An exposed-looking ring on a loop is an obvious landmark, and this site has one: a tyrosine, beside a methionine and strands bearing both oily and acidic side chains. The target is a DUF1934 domain-containing protein from an unclassified Bacillus, and its partner is a 90-residue minibinder. All structures and effects on binding described here are computed, and none has been tested by experiment.

Target: MTMQNTDKQDVKVKLNTKISNGDETDTYEIVTSGTTFTKGNALYLQYTEEDDNGKTYTTLKFKEADALLMRSGVVKMRQVFSLSEVTNGHYESIYGTMATQTRTKLISHLWDEKKREGKFLFDYELFMQGNLLGQYEMVITYKEVT

Starting binder: GLPPGEVRLKLKRVKPTKRVRLEVRDERIKRELTAEADVPVDPDPRKPVVVKVRRYVLIRKLRPGNTLDVLVINLFGYPVPDARVDLLDQ

The target's loop tyrosine, Tyr95, meets the binder's Glu6, Pro48, Ile59, Lys61, Asp69 and Leu71. Another binder loop, running from Leu75 to Tyr78, lies against the target's strands. Every change below is made in the binder, and each mutant is compared with the template, the best design so far.

## Mutant 1

The predicted effect of P3L, E23S, P48I and R55N on binding is favorable. In the binder's loops, Leu3 gains contact with target Ile94, and Ile48 lies against target Tyr95, Gly96 and Met98. Asn55 trades salt bridges to target Glu24 and Asp26 for hydrogen bonds to Asn21 and Asp26. Position 23 stays clear of the target. Added nonpolar contact may help, but no change is tested alone. This mutant becomes the template.

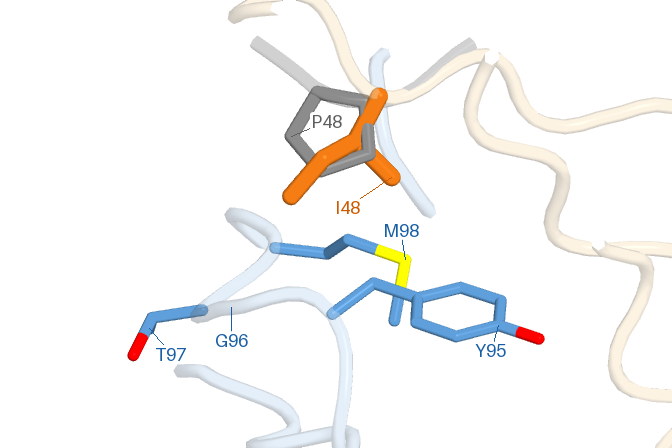
P48I beside target Tyr95, Gly96 and Met98, with the old side chain gray, the new one orange and the target's residues blue. Only one of the repeated predictions is pictured each time, with dashes for its possible hydrogen bonds; the text goes by what most predictions agree on, which may be fewer bonds.

## Mutant 2

Modeling suggests that with R31K, R54K, K61W and Y78R the binder loses affinity. Binder Tyr78 hydrogen-bonds to target Glu49 and Arg71. An arginine there pairs with target Glu49 and Asp51, but brings its positive charge close to Arg71, a possible cost. Binder Lys54 loses the salt bridge to target Glu24, while positions 31 and 61 keep their partners.

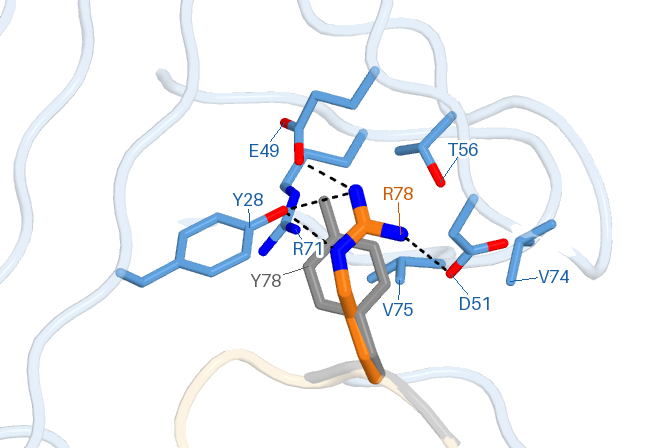
Y78R among target Tyr28, Glu49, Asp51 and Arg71.

## Mutant 3

Together, E6M, R28A, R31Y and K52Q are a predicted loss for binding. Removing the two arginines removes their salt bridges to the target's acids, and Met6 gives up a hydrogen bond to target Tyr95. On the binder's fourth strand, Gln52 still reaches target Leu133 but lacks the lysine's hydrogen bonds to Asn21 and the Leu132 backbone. The polar losses are too widespread to blame one.

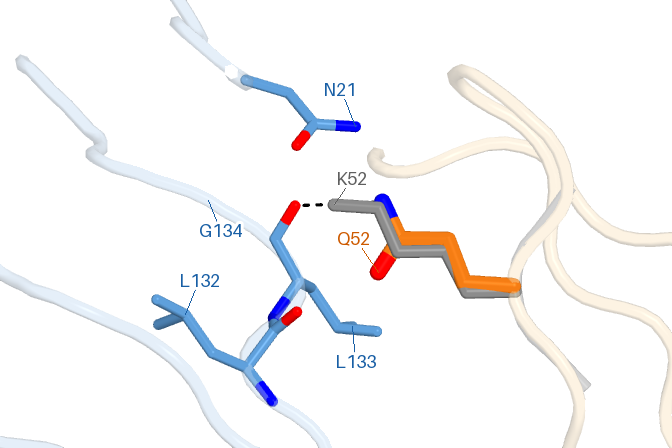
K52Q near target Asn21, Leu132 and Leu133.

## Mutant 4

If you make R28V, V50I, N55Q and F76H, predicted binding stays about where it is, and the template stands. Val28 loses the arginine's salt bridges, so these appear dispensable here. His76 gives up contact with target Thr17 and Ile19 but keeps the backbone hydrogen bond to Arg71. Binder Ile50 adds contact with target Asn131, and Gln55 still hydrogen-bonds to target Asn21.

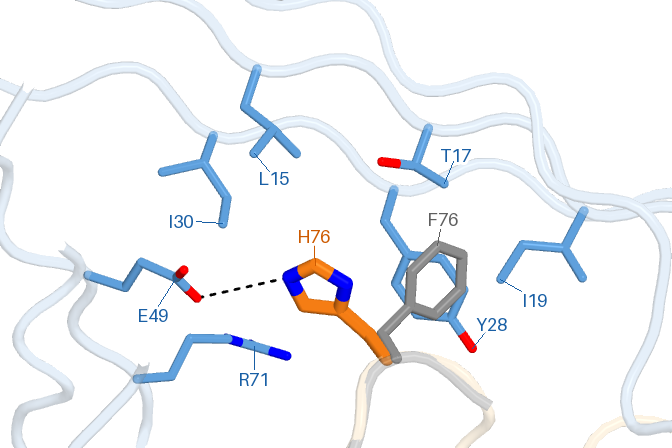
F76H with target Thr17, Ile19, Tyr28 and Arg71.

## Mutant 5

The mutant carrying K10T, I29T, K30R and R60L should bind less tightly than the template. Binder Ile29 rests on target Asp26 and Tyr28, whereas the smaller, more polar threonine has no lasting contact. Its neighbors Arg28 and Arg31 also lose salt bridges, suggesting that the isoleucine helps seat this loop. The other changed positions have little or no contact to lose.

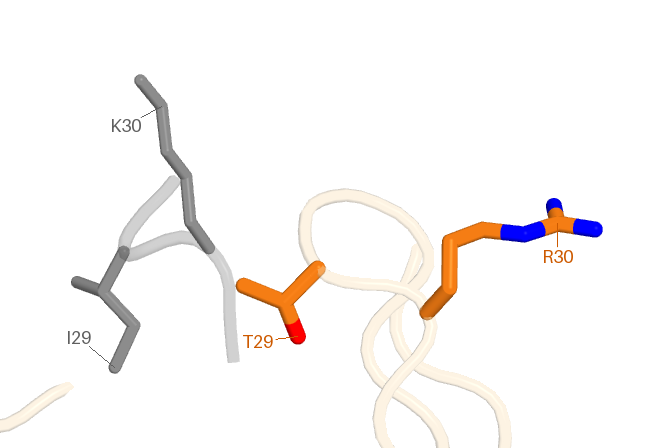
I29T and K30R, with the old binder laid onto the new pose and no target residue near enough to draw.

## Mutant 6

Modeled engagement of the target wanes with I29N, A37V, I48P and I59L. Position 29 again loses contact, and binder Arg28 again loses its salt bridges. Pro48 and Leu59 touch the same target residues as the isoleucines they replace, including Met98, and Val37 lies outside the interface. This makes position 29 the likeliest cause, though it is not isolated.

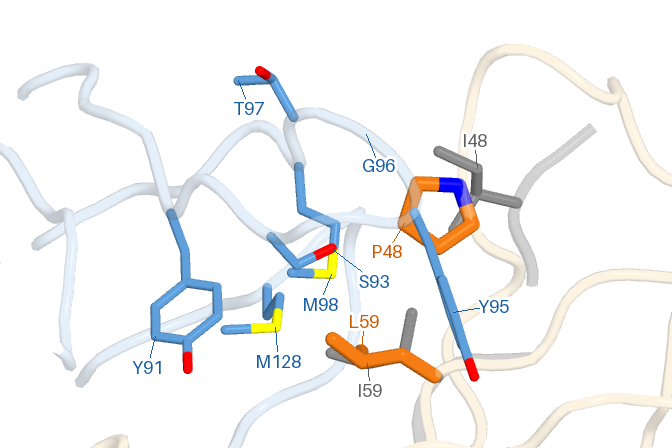
I48P and I59L near target Tyr95, Gly96 and Met98.

## Mutant 7

The predicted effect of I29V, I48A, N55L and Y78F is strongly unfavorable. No reliable complex emerges, so we can reason only from the template. Valine and alanine shorten two packing side chains, and leucine cannot reproduce the hydrogen bonds of binder Asn55. Phe78 lacks the hydroxyl that suits target Glu49 and Arg71. Any of these could contribute.

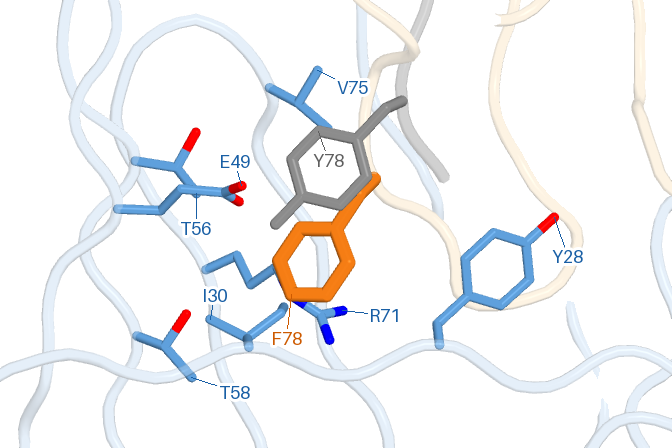
Y78F with target Tyr28, Glu49, Arg71 and Val75.

## Mutant 8

Modeling suggests that with I29E, R54K, D69N and L75N the binder loses much of its affinity. Its placement is too uncertain to read new contacts. Glu29 would bring negative charge toward target Asp26, and Asn75 would put a polar amide where leucine meets target Ile19 and Leu133. Both seem poorer chemical matches than the milder changes at 54 and 69.

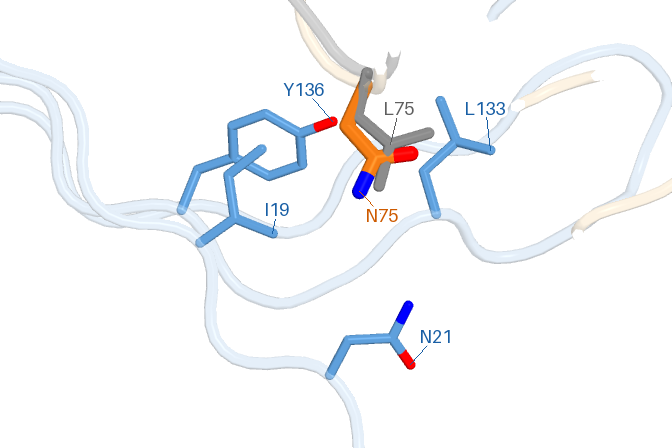
L75N near target Ile19, Leu133 and Tyr136.

## Mutant 9

The combination L3T, R28E, K52A and L75I is a large predicted loss for binding. Binder Ala52 loses the lysine's hydrogen bonds and only grazes target Leu133. Ile75, branched nearer the backbone than leucine, keeps target Ile19 but loses Leu133 and the backbone hydrogen bond to Tyr136. Glu28 makes no lasting contact with the target's acidic patch, while Thr3 still touches target Ile94. Loosening the hold on Leu133 from two positions may be especially costly.

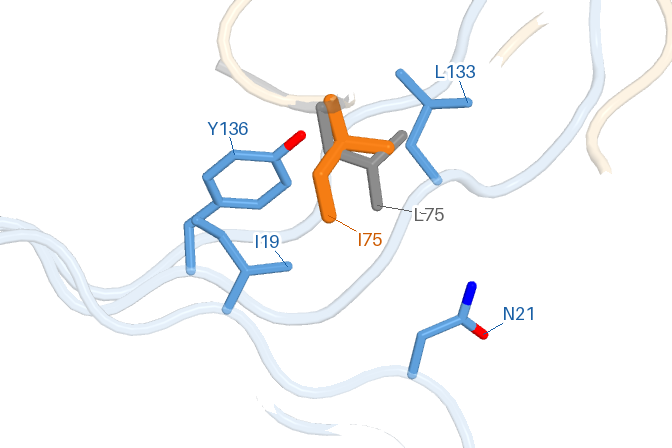
L75I near target Ile19, Leu133 and Tyr136.

## Mutant 10

Make E6D, R54K, L75F and F76E, and predicted binding holds roughly steady, leaving the template in place. Binder Phe75 keeps the backbone bond to target Tyr136 and spreads over Thr17, Ile19, Asp26, Thr27 and Tyr28, the surface that binder Phe76 had covered. This may compensate for losing that ring. Glu76 hydrogen-bonds to target Thr17 and retains the backbone bond to Arg71. Binder Asp6 and Lys54 preserve their positions' polar links.

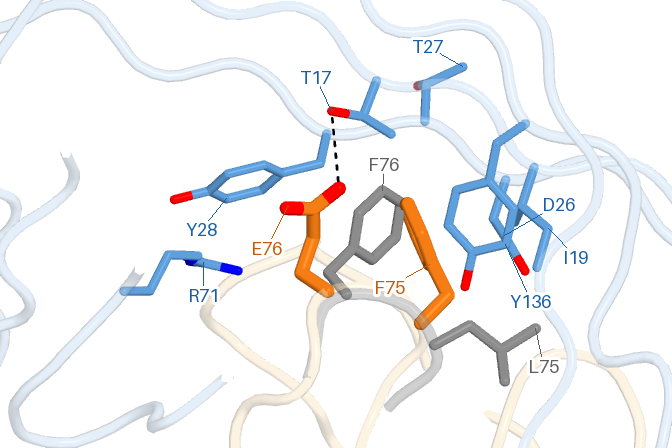
F76E and L75F with target Thr17, Ile19, Tyr28, Arg71 and Tyr136.

## Mutant 11

With E6D, R28Q, I59T and D69S, the binder should hold the target less tightly than the template does. Asp6 and Ser69 still meet target Tyr95, while Gln28 loses the salt bridges. Since changes at 6 and 28 have been tolerated before, suspicion falls partly on Thr59, a polar residue against target Met98. It remains in contact, however, so the contacts give no clear explanation.

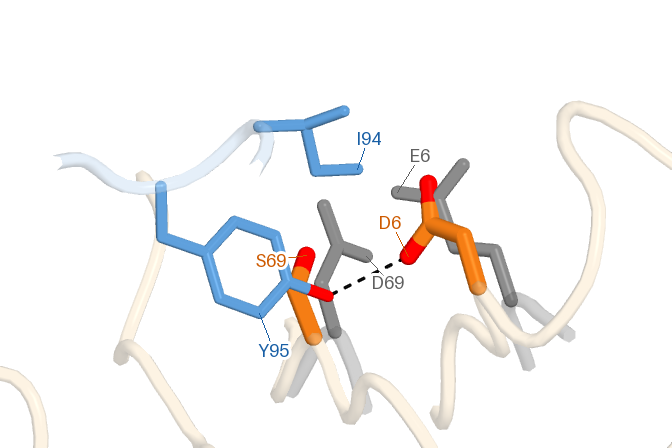
E6D and D69S beside target Ile94 and Tyr95.

## Mutant 12

Predicted engagement weakens with K15R, N55R, I59F and Y78R. Binder Phe59 reaches more of the target, including Tyr91 and Met128, and Arg55 pairs with target Asp26. Arg78 pairs with target Glu49 and Asp51, but binder Arg28 loses those same partners, and the tyrosine's bond to target Arg71 is gone. Position 15 makes no contact. New salt bridges may simply displace old ones.

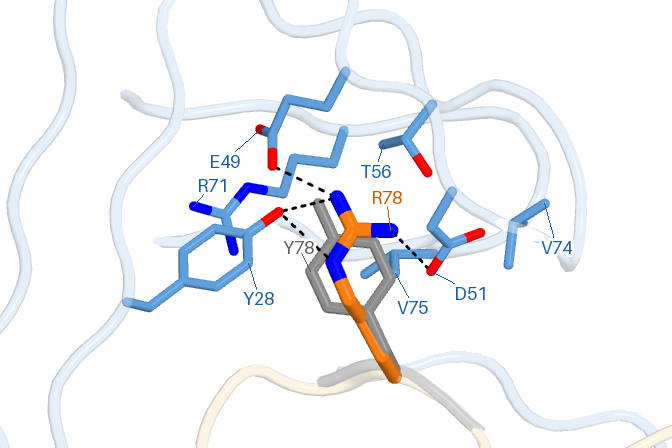
Y78R with target Tyr28, Glu49, Asp51 and Arg71.

## Mutant 13

R31P, N55P, R60Q and F76W have little predicted effect, and the template is kept. The prolines give up polar links to target Asn21, Glu24 and Asp26, and Gln60 makes no contact. Binder Trp76 reaches target Leu15 and Met138, hydrogen-bonds to Glu49 and keeps the backbone bond to Arg71. These gains, with a new salt bridge from binder Arg54 to target Asp26, may offset the losses.

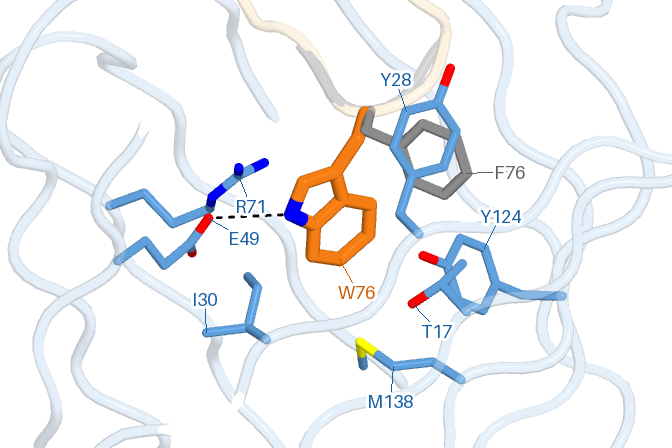
F76W among target Thr17, Tyr28, Glu49, Arg71 and Met138.

## Mutant 14

Modeling suggests that with N55K, I59Y, L71Y and L75K the binder's affinity falls sharply. The new tyrosines broaden contact around target Tyr95, and Lys55 pairs with target Glu24 and Asp26. Lys75 keeps the leucine's partners but places a charged side chain beside oily target Ile19 and Leu133. That mismatch, or crowding by the rings, could be responsible; the contacts alone do not explain so large a drop.

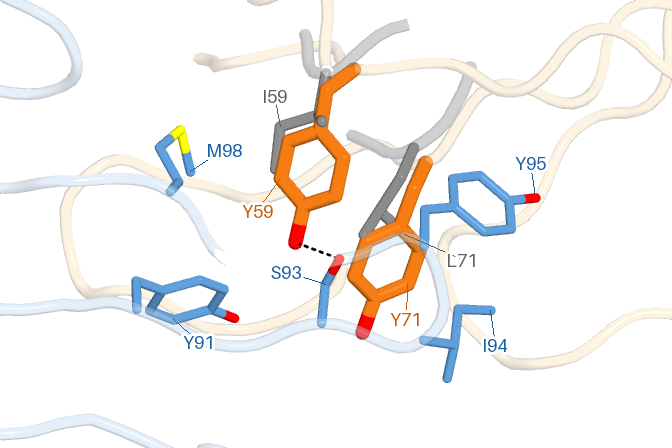
I59Y and L71Y near target Tyr91, Ser93, Tyr95 and Met98.

## Mutant 15

R28H, R31E, L71E and I73E amount to a severe predicted loss for binding, with no dependable docked structure. Both arginines facing the target's acids disappear, and Glu31 would likely repel target Glu24 and Asp26. On the binder's sixth strand, glutamates replace the nonpolar residues that lie against target Tyr95 and Tyr91, probably a poor exchange.

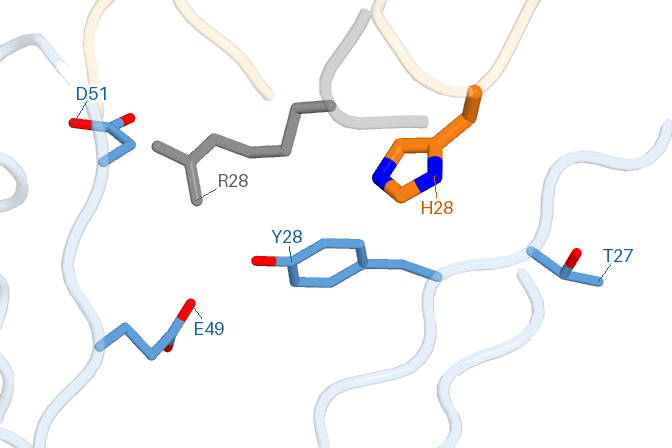
R28H near target Tyr28, Glu49 and Asp51, with the mutant laid onto the earlier design's pose.

## Mutant 16

If you make L3A, V7N, D69N and D86E, predicted binding goes up. Binder Asn69 keeps contact with target Tyr95 while shedding a negative charge, which may suit the neighboring ring. Yet the same change appeared in mutant 8, and it is not isolated here. Ala3 only brushes target Ile94, and positions 7 and 86 lie outside the interface, so the contacts leave the gain unexplained. This mutant becomes the template.

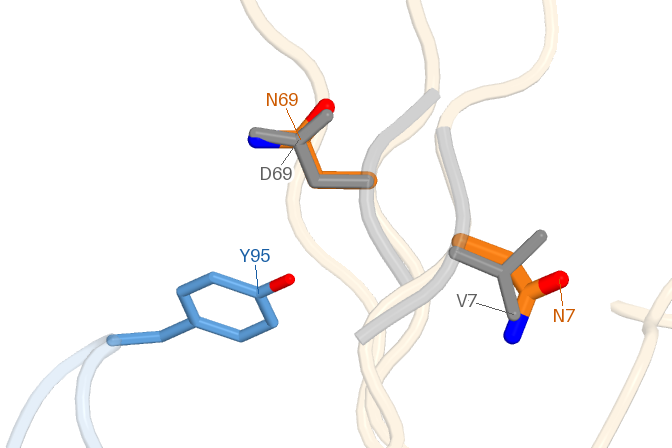
D69N and V7N, with target Tyr95.

## Mutant 17

The mutant with R31Y, V50Y, K52F and L71D should bind far less tightly than the new template, and its position on the target cannot be modeled reliably. Tyr31 cannot form the arginine's salt bridges, and Tyr50 may crowd target Met128 and Gln129. Phe52 lacks the amino group that bonds to target Asn21 and the Leu133 backbone, while Asp71 replaces nonpolar packing on target Tyr95 with a charge.

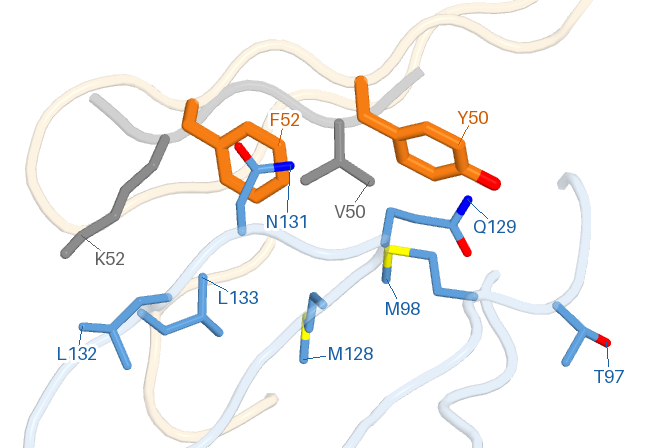
K52F and V50Y near target Met128, Gln129 and Leu133.

## What the target wants

The best design overall is mutant 16, which differs from the start by P3A, V7N, E23S, P48I, R55N, D69N and D86E. Its interface is predicted with confidence.

Final binder: GLAPGENRLKLKRVKPTKRVRLSVRDERIKRELTAEADVPVDPDPRKIVVVKVRNYVLIRKLRPGNTLNVLVINLFGYPVPDARVELLDQ

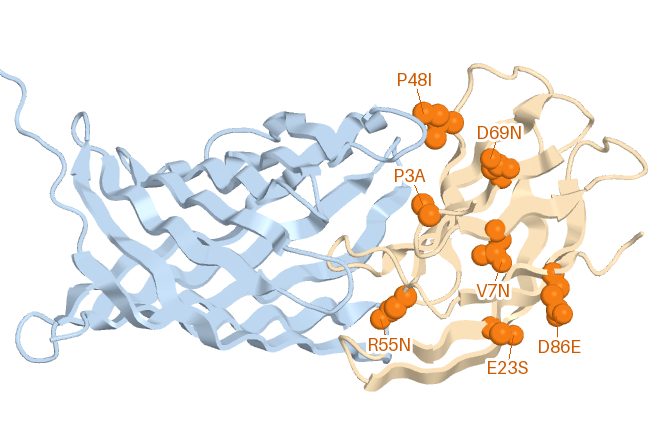
The final complex, with the target pale blue, the binder pale orange and side chains that differ from the start as orange spheres.

Because the changes come in groups, each preference is an inference. Around target Tyr91, Tyr95 and Met98, the predictions favor aliphatic binder residues: Ile48, Ile59, Leu71 and Ile73. They also favor Ile29 against target Asp26 and Tyr28, Lys52 bonding to target Asn21 and the Leu133 backbone, and Tyr78 between target Glu49 and Arg71. Every mutant that replaces binder residue 29, 52, 59, 71 or 78 has weaker predicted binding.

Binder position 75 appears to need a hydrophobic side chain that covers target Ile19 while preserving the backbone bond to Tyr136. Leucine serves, as does phenylalanine alongside Glu76. Position 76 accepts varied side chains, all retaining the backbone bond to target Arg71. Binder Arg28, Arg31 and Asn55 complement the target's acids, but each can be replaced in some settings.

The predictions argue against acids at binder positions 28, 29, 31, 71 and 73, polar or charged residues at 75, and arginine at 78. Extra rings and salt bridges bring no assured gain: the models favor side chains matched in shape and chemistry to the surface they cover.